Nanobody variants against a cupin domain-containing protein from Phyllobacteriaceae

Target: MTATEQFIVEDGPYALWSPARIEDMQANIWSGKVGTVLVSETETFRVWHISIAPGERLPFHRHVLDYFWTVLSNGRARSHYEGGAVRETTYCAGDTRHFSFAPGEHMVHDLENVGDETLVFVTVEMKAGKNAPLAL

Starting nanobody binder, numbered sequentially along its chain: QVKLQESGGGLVQPGGSLRLSCASSVPINTLLYMGWYRQAPGKQRELVAGIFRSGLKFYADSVKGRFTISRDDAKNTVFLQMNSLTTEDTAVYYCNALLGKGIFATDYWGQGTQVTVSS

A model of the two together, with the target as the first chain:
Amino acid sequence: MTATEQFIVEDGPYALWSPARIEDMQANIWSGKVGTVLVSETETFRVWHISIAPGERLPFHRHVLDYFWTVLSNGRARSHYEGGAVRETTYCAGDTRHFSFAPGEHMVHDLENVGDETLVFVTVEMKAGKNAPLAL
Amino acid sequence: QVKLQESGGGLVQPGGSLRLSCASSVPINTLLYMGWYRQAPGKQRELVAGIFRSGLKFYADSVKGRFTISRDDAKNTVFLQMNSLTTEDTAVYYCNALLGKGIFATDYWGQGTQVTVSS
């Protein structure tokens, strides 16, 4: 089961972004904090929990490691991406998605809860891969 | 692949000015972002200024009002005008460009150009 995704803006010039959102992206462009709380770290993995109350957001963060998330709640979120793309996703509990990165590739985005339930994820980063982990 | 070549560094007295240039091997209007970082000896590389494809500009607090970033799409070049330089601006300045692919992006870096501010 995969989450249902819809682009609101596929490519854009940030015209719809608030100044505060742009500032958050700039401040966090190199942040490796891809979740709310780092709950476990080994030589091979970082495990994060994410909990986002309705109307709240996970700040911008930079993914460089292969990772996956599994969502433990239903809900709906909006992500703003470096480069201006905006995507909405509808989650069903148990939905899981994997991401892989080529050498030097990254993804920077936020995650805003636009639904009426708390969004809860477990996110696992795999440290043995093509890109070095970011310092936390 | 994006290749970046910086120029315009050098030695300058405090209070002086320099203009850095960064030429891109690809049209800069296809890049999400171009900008400048700097690294002083013993310090981490830090953001100086950047310009998004949209034309939105941003500056580190330490350079606001003194540095101006600009771009010339016809020349595939980004410029950093640096005025009122102090010894604290001494660093290697690196051009950075961001190439996007969907929701992913890749950073490209120039080799750097030395800026030395010394009396």
């Amino acid at each position: 089961m995969t989450a249902t995704e819809q682009f609101i803006v596929e490519d854009g010039p940030y015209a719809l972004w608030s100044p505060a959102r742009i500032e958050d992206m700039q401040a966090n462009i190199w942040s490796g904090k891809v979740g709310t709380v780092l709950v476990s770290e080994t030589e091979t993995f970082r495990v994060w929990h994410i909990s986002i109350a309705p109307g709240e957001r996970l700040p911008f963060h930079r993914h460089v490691l292969d990772y996956f998330w599994t969502v433990l709640s239903n809900g709906r979120a909006r992500s703003h991406y470096e480069g201006g793309a905006v995507r909405e996703t509808t989650y069903c509990a148990g939905d899981t998605r994997h991401f892989s990165f080529a050498p030097g590739e990254h993804m920077v985005h936020d995650l805003e809860n636009v639904g009426d339930e708390t969004l809860v994820f477990v996110t696992v980063e795999m440290k043995a891969g093509k890109n070095a982990p970011l310092a936390l | 692949q994006v290749k970046l070549q910086e120029s315009g560094g050098g030695l300058v007295q405090p209070g002086g000015s320099l203009r850095l240039s960064c030429a891109s091997s690809v049209p800069i209007n296809t890049l999400l972002y171009m900008g400048w970082y700097r690294q002083a000896p013993g310090k981490q590389r830090e953001l100086v200024a950047g310009i998004f494809r949209s034309g939105l500009k941003f500056y580190a607090d330490s350079v606001k009002g003194r540095f101006t970033i600009s771009r010339d799409d016809a020349k595939n070049t980004v410029f950093l005008q640096m005025n009122s330089l102090t010894t604290e601006d001494t660093a290697v300045y690196y051009c950075n460009a961001l190439l996007g692919k969907g929701i992913f992006a890749t950073d490209y870096w120039g080799q750097g150009t030395q800026v030395t501010v010394s009396s």

All structures and binding effects here are computed predictions, not measurements.

With D107Y in place, the binder is predicted to fall far short of the starting design. Binder D107, in CDR3, forms a salt bridge with R62 on a target strand. Tyrosine removes the negative charge and adds a bulky ring, and the variant has no reliable placement on the target. The charge pair may be an anchor, though crowding could also be to blame. The starting design remains the incumbent, the best so far.

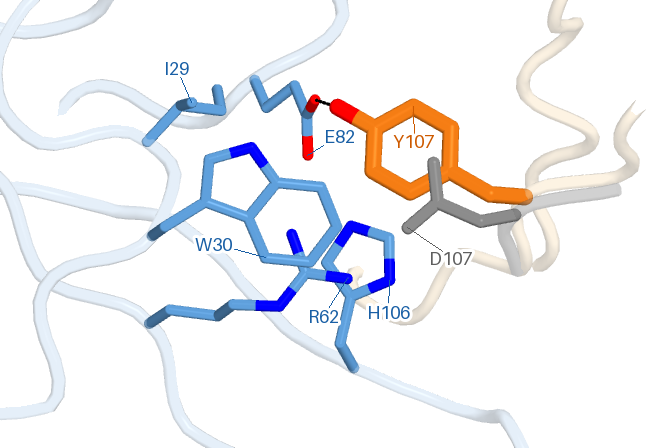
D107Y near target W30, R62 and H106, with the old side chain in gray, the new one in orange and target residues in blue. Here and below, any dashes link polar atoms that lie close in one sampled model; the text counts only contacts that most of the models share.

Modeling suggests that, upon Y33S, the binder gains affinity for the target. Neither tyrosine nor serine at this CDR1 position makes a lasting contact with the target, so the contacts do not explain the gain. A smaller side chain might let the neighboring loops settle more easily, but that is a guess. Y33S is carried forward in the new incumbent.

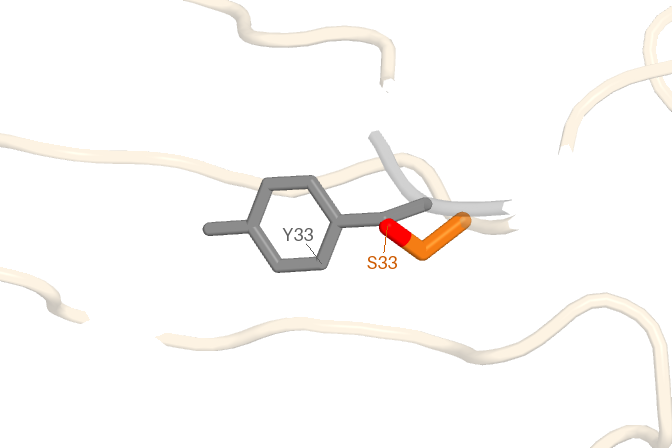
Y33S, with no target residue near enough to be drawn.

L98F/I103V is expected to render the binder far less potent at binding than the incumbent. Both positions are in CDR3, where L98 rests against target E82 and I103 against target Y81, R87 and M107. One swap adds bulk and the other trims it, and the model cannot dock the result with confidence. This variant cannot say which swap does the damage, and both are dropped.

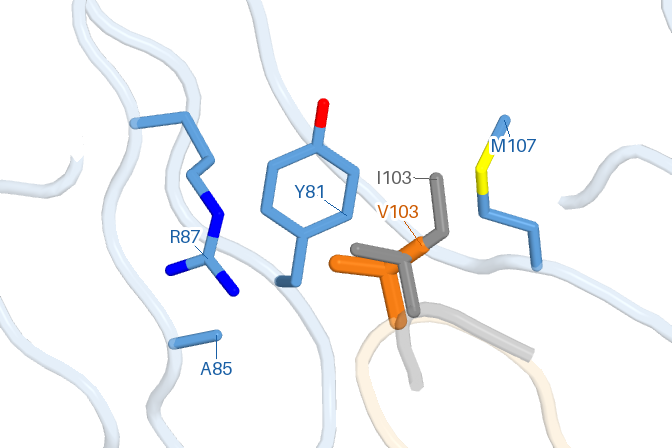
I103V with target Y81, A85, R87 and M107.

Against the incumbent, the F52L/F104Q variant roughly ties on predicted affinity. In CDR2, F52 lies against target Y14, I22 and M25, while the smaller leucine reaches only Y14. In CDR3, F104 contacts target F101, E105 and M107. Glutamine keeps only F101 of these but adds a hydrogen bond to the backbone of target S100. Binder A105 also stops packing against target H106. The new polar contact may offset the lost packing, or each swap may matter little. Neither is kept.

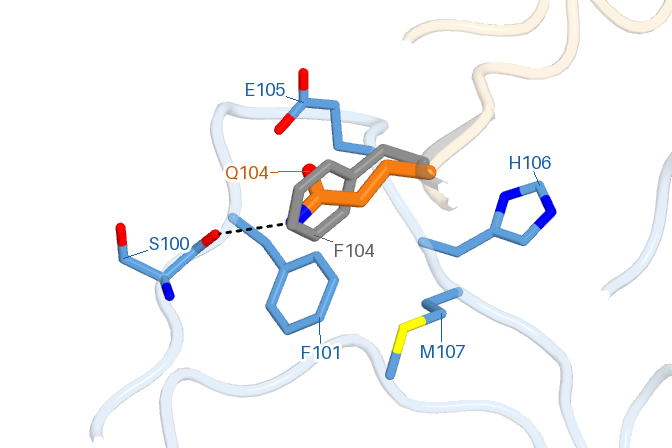
F104Q with target S100, F101, E105 and M107.

Introduce S54F/I103F and what you get is a steep decline in predicted binding. In CDR2, S54 touches target P13, and phenylalanine spreads across target D11, G12 and P13. F103 meets the same target Y81, R87 and M107 as isoleucine, and binder L56 picks up target Y14. More contact is evidently no guarantee of a better fit. A ring may sit poorly beside the charged D11 and its loop backbone, or be too large at 103, but the two effects cannot be separated. The incumbent stays.

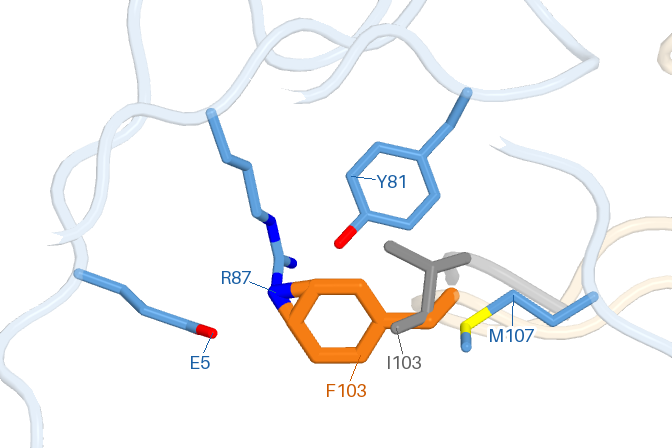
I103F with target Y81, R87 and M107.

With F58Y in place, the binder appears in the model to match the incumbent. Either ring at this CDR2 position leans on Q26, in a target helix. The added hydroxyl finds no steady hydrogen-bond partner on the target, which fits the lack of change. F58 is retained.

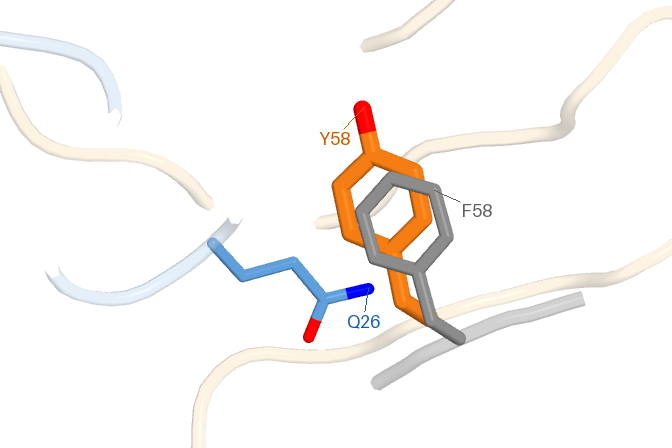
F58Y beside target Q26.

Modeling suggests that, upon S54N/F104R, the binder gains affinity over the incumbent. N54 keeps the contact with target P13 and hydrogen-bonds to its backbone, as S54 does in the starting design but not in the incumbent. R104 gives up target M107, still lies along F101 and E105, and adds a salt bridge to E105 and a hydrogen bond to the S100 backbone. Arginine seems suited to this loop, since its long stem can pack while its charged tip meets the acid and the backbone. Elsewhere, binder I103 reaches target F7 and binder D107 gains a hydrogen bond to target H106. The credit belongs to the pair, and both swaps enter the new incumbent.

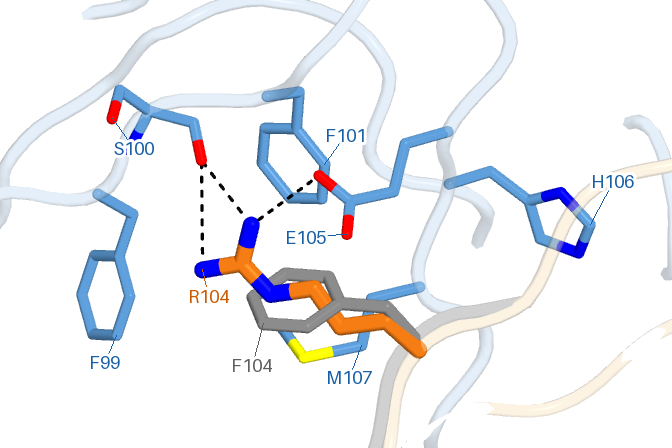
F104R with target S100, F101, E105 and M107.

L56F is expected to leave the binder about as potent at binding as the incumbent. L56, in CDR2, only grazes I22 on a target helix, and phenylalanine makes fuller contact with it. That extra hydrophobic contact brings no clear benefit, perhaps because it lies at the edge of the interface. L56 stays.

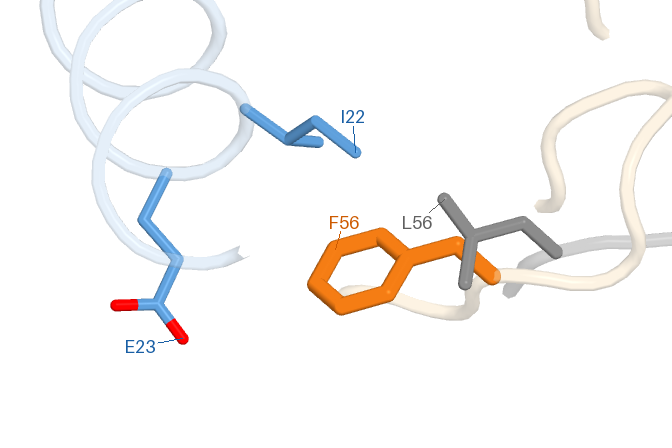
L56F beside target I22 and E23.

Against the incumbent, the I103V variant essentially ties on predicted affinity. Binder I103 sits against target F7, Y81 and M107. Valine, shorter by a carbon, keeps Y81 and trades the others for R87, so this patch seems to accept either branched hydrophobic residue. That makes L98F the likelier cause of the earlier L98F/I103V loss, although the surrounding design has since changed. The swap is not adopted.

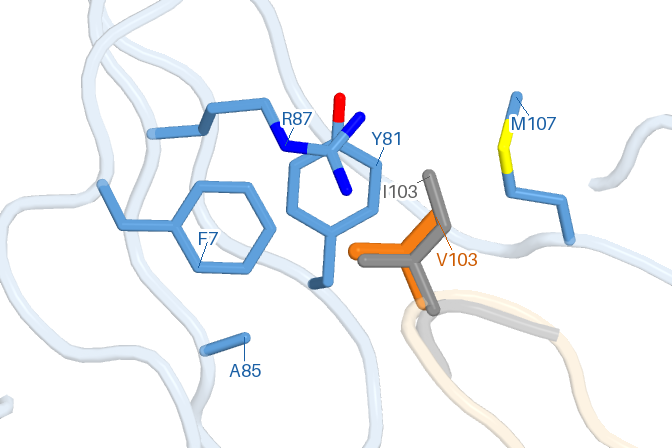
I103V with target F7, Y81, R87 and M107.

Introduce F58D and what you get is a decline in predicted binding. Aspartate still touches target Q26, but the hydrogen bond from binder D107 to target H106, in another part of the interface, disappears. Since phenylalanine and tyrosine perform alike here, a broad ring probably covers Q26 better than a short acid that is costly to remove from water. The incumbent keeps F58.

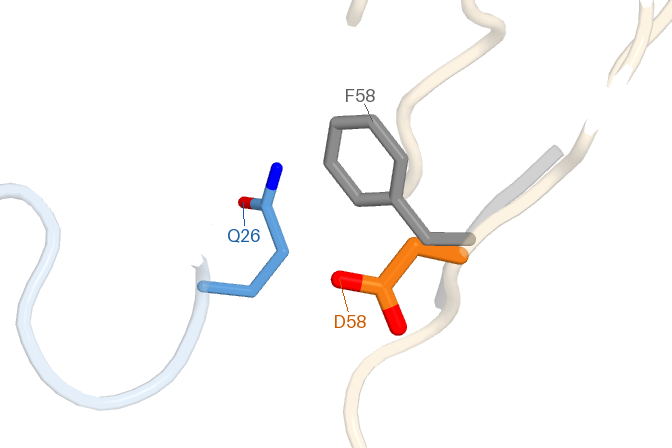
F58D beside target Q26.

With R104Y in place, the binder is predicted to underperform the incumbent. Tyrosine preserves the packing against target F101 and E105 but loses the salt bridge to E105 and the hydrogen bond to the S100 backbone. Binder D107 again lets go of target H106. This single swap suggests that arginine's polar contacts add something that packing alone does not supply. R104 is retained.

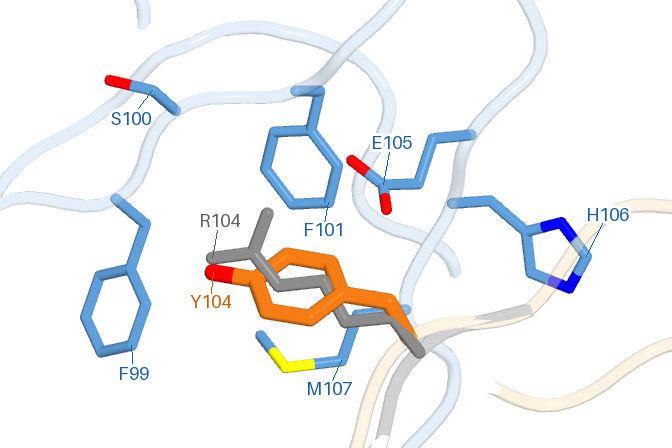
R104Y with target S100, F101 and E105.

Modeling suggests that, upon L32G, the binder loses much of its affinity. L32, in CDR1, lies against G83 in a target loop, and glycine leaves no lasting contact there. Because G83 has no side chain, leucine can come right up to the target backbone. Removing it probably opens a gap and may also make CDR1 floppier. The swap is discarded.

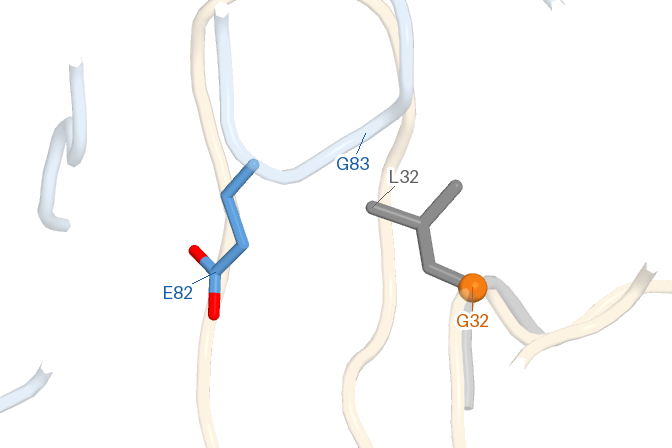
L32G beside target E82 and G83.

K57T/I103V is expected to leave the binder about equal to the incumbent in binding potency. Position 57, in CDR2, has no stable contact with the target as either lysine or threonine. V103 holds target F7 and Y81 while losing M107. Valine's outer contacts differ from those in the single swap, but Y81 persists and the outcome is similar, so K57T appears to matter little. Neither swap is carried forward.

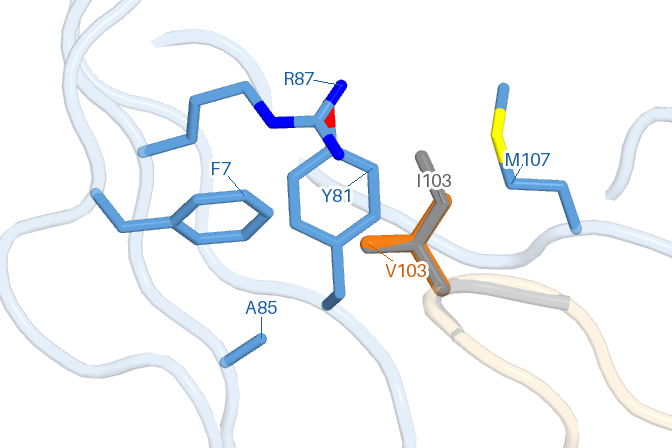
I103V with target F7, Y81 and M107.

Against the incumbent, the R104G/D107L variant loses heavily on predicted affinity. The swaps remove the side chains behind binder R104's links to target S100, F101 and E105 and binder D107's links to target R62 and H106. No dependable binding arrangement emerges. The blame cannot be divided, but the result agrees with the single swaps at these positions in suggesting that CDR3 relies on its charge pairs. The incumbent is unchanged.

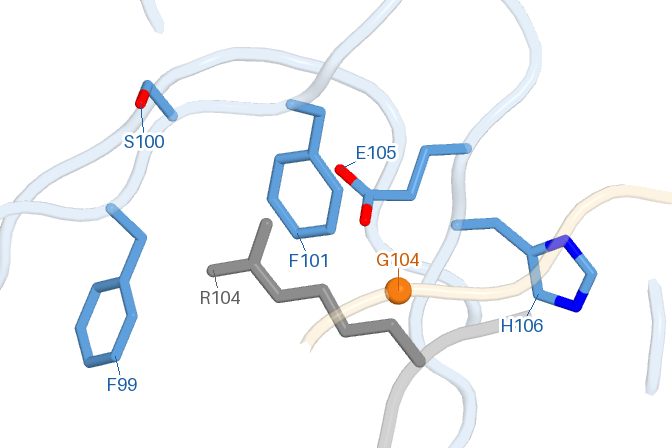
R104G near target S100, F101 and E105, with the variant laid onto the earlier design's pose.

Introduce A105L and what you get is weaker predicted binding. In CDR3, A105 nestles against H106 on a target strand and hydrogen-bonds to it through the backbone. Leucine keeps that bonding but packs against target E82 instead. Meanwhile binder L32 leaves target G83, framework Y37 loses its hydrogen bond to target W30, and binder F52 leaves target M25. Such scattered losses suggest that the larger side chain nudges the whole binder out of position. A105 stays.

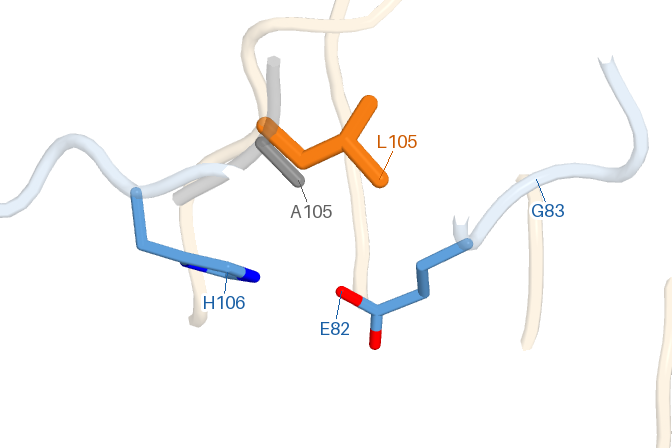
A105L with target E82, G83 and H106.

With L56M in place, the binder appears in the model to be on a par with the incumbent. Where leucine just brushes target I22, flexible methionine settles against both I22 and Y14. As with phenylalanine, added contact from this CDR2 position makes no clear difference, and the swap is not kept.

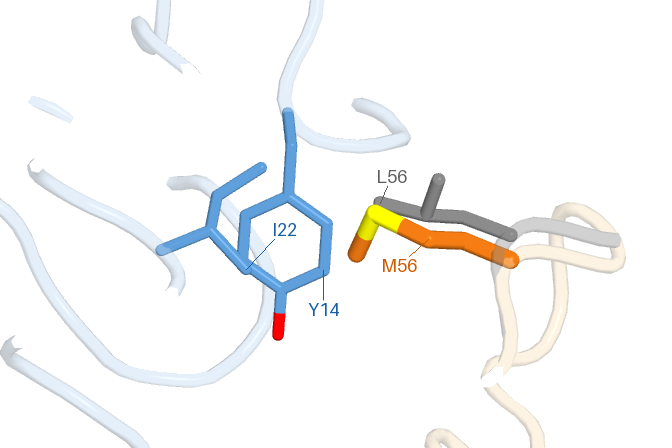
L56M with target Y14 and I22.

The best design overall carries Y33S/S54N/F104R. It is predicted to bind far better than the starting design, with moderate confidence in the modeled interface.

Final sequence: QVKLQESGGGLVQPGGSLRLSCASSVPINTLLSMGWYRQAPGKQRELVAGIFRNGLKFYADSVKGRFTISRDDAKNTVFLQMNSLTTEDTAVYYCNALLGKGIRATDYWGQGTQVTVSS

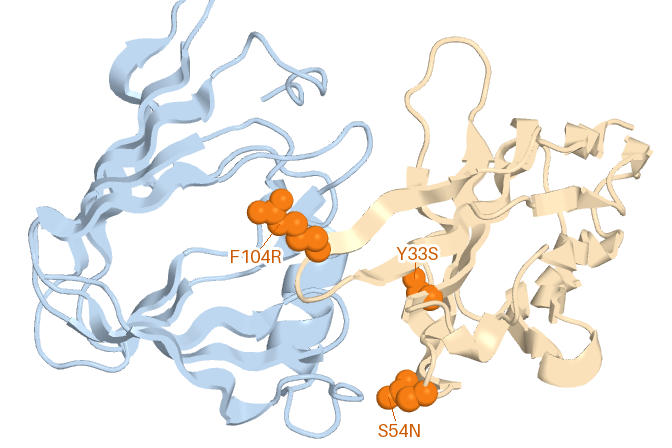
The final complex, with the target in pale blue, the binder in pale orange and the side chains that differ from the start as orange spheres.

For this target, the predictions favor a CDR3 with complementary charges: arginine at binder 104 for target E105 and the S100 backbone, and aspartate at binder 107 for target R62 and H106. Between them, position 105 does better as a small alanine, with its backbone bonded to target H106. Binder 103 accepts isoleucine or valine against target Y81, and leucine remains the safer choice at binder 98, against target E82.

Outside CDR3, they favor leucine at binder 32 against target G83, serine over tyrosine at binder 33, and an aromatic ring at binder 58 against target Q26. Asparagine at binder 54 can bond to the target P13 backbone, though its benefit is seen only together with R104. Binder Y37 and W109 on target W30, and binder R53 on target D11, also carry the interface but are untested, while binder F52 on target Y14 and M25 is varied only in a pair. Binder 56 and 57 appear tolerant of the swaps tried.

The predictions argue against removing the CDR3 charges, enlarging binder 105, shrinking binder 32 to glycine or placing aspartate at binder 58. Phenylalanine at binder 54, 98 or 103 is also suspect, although each appears only in a double swap.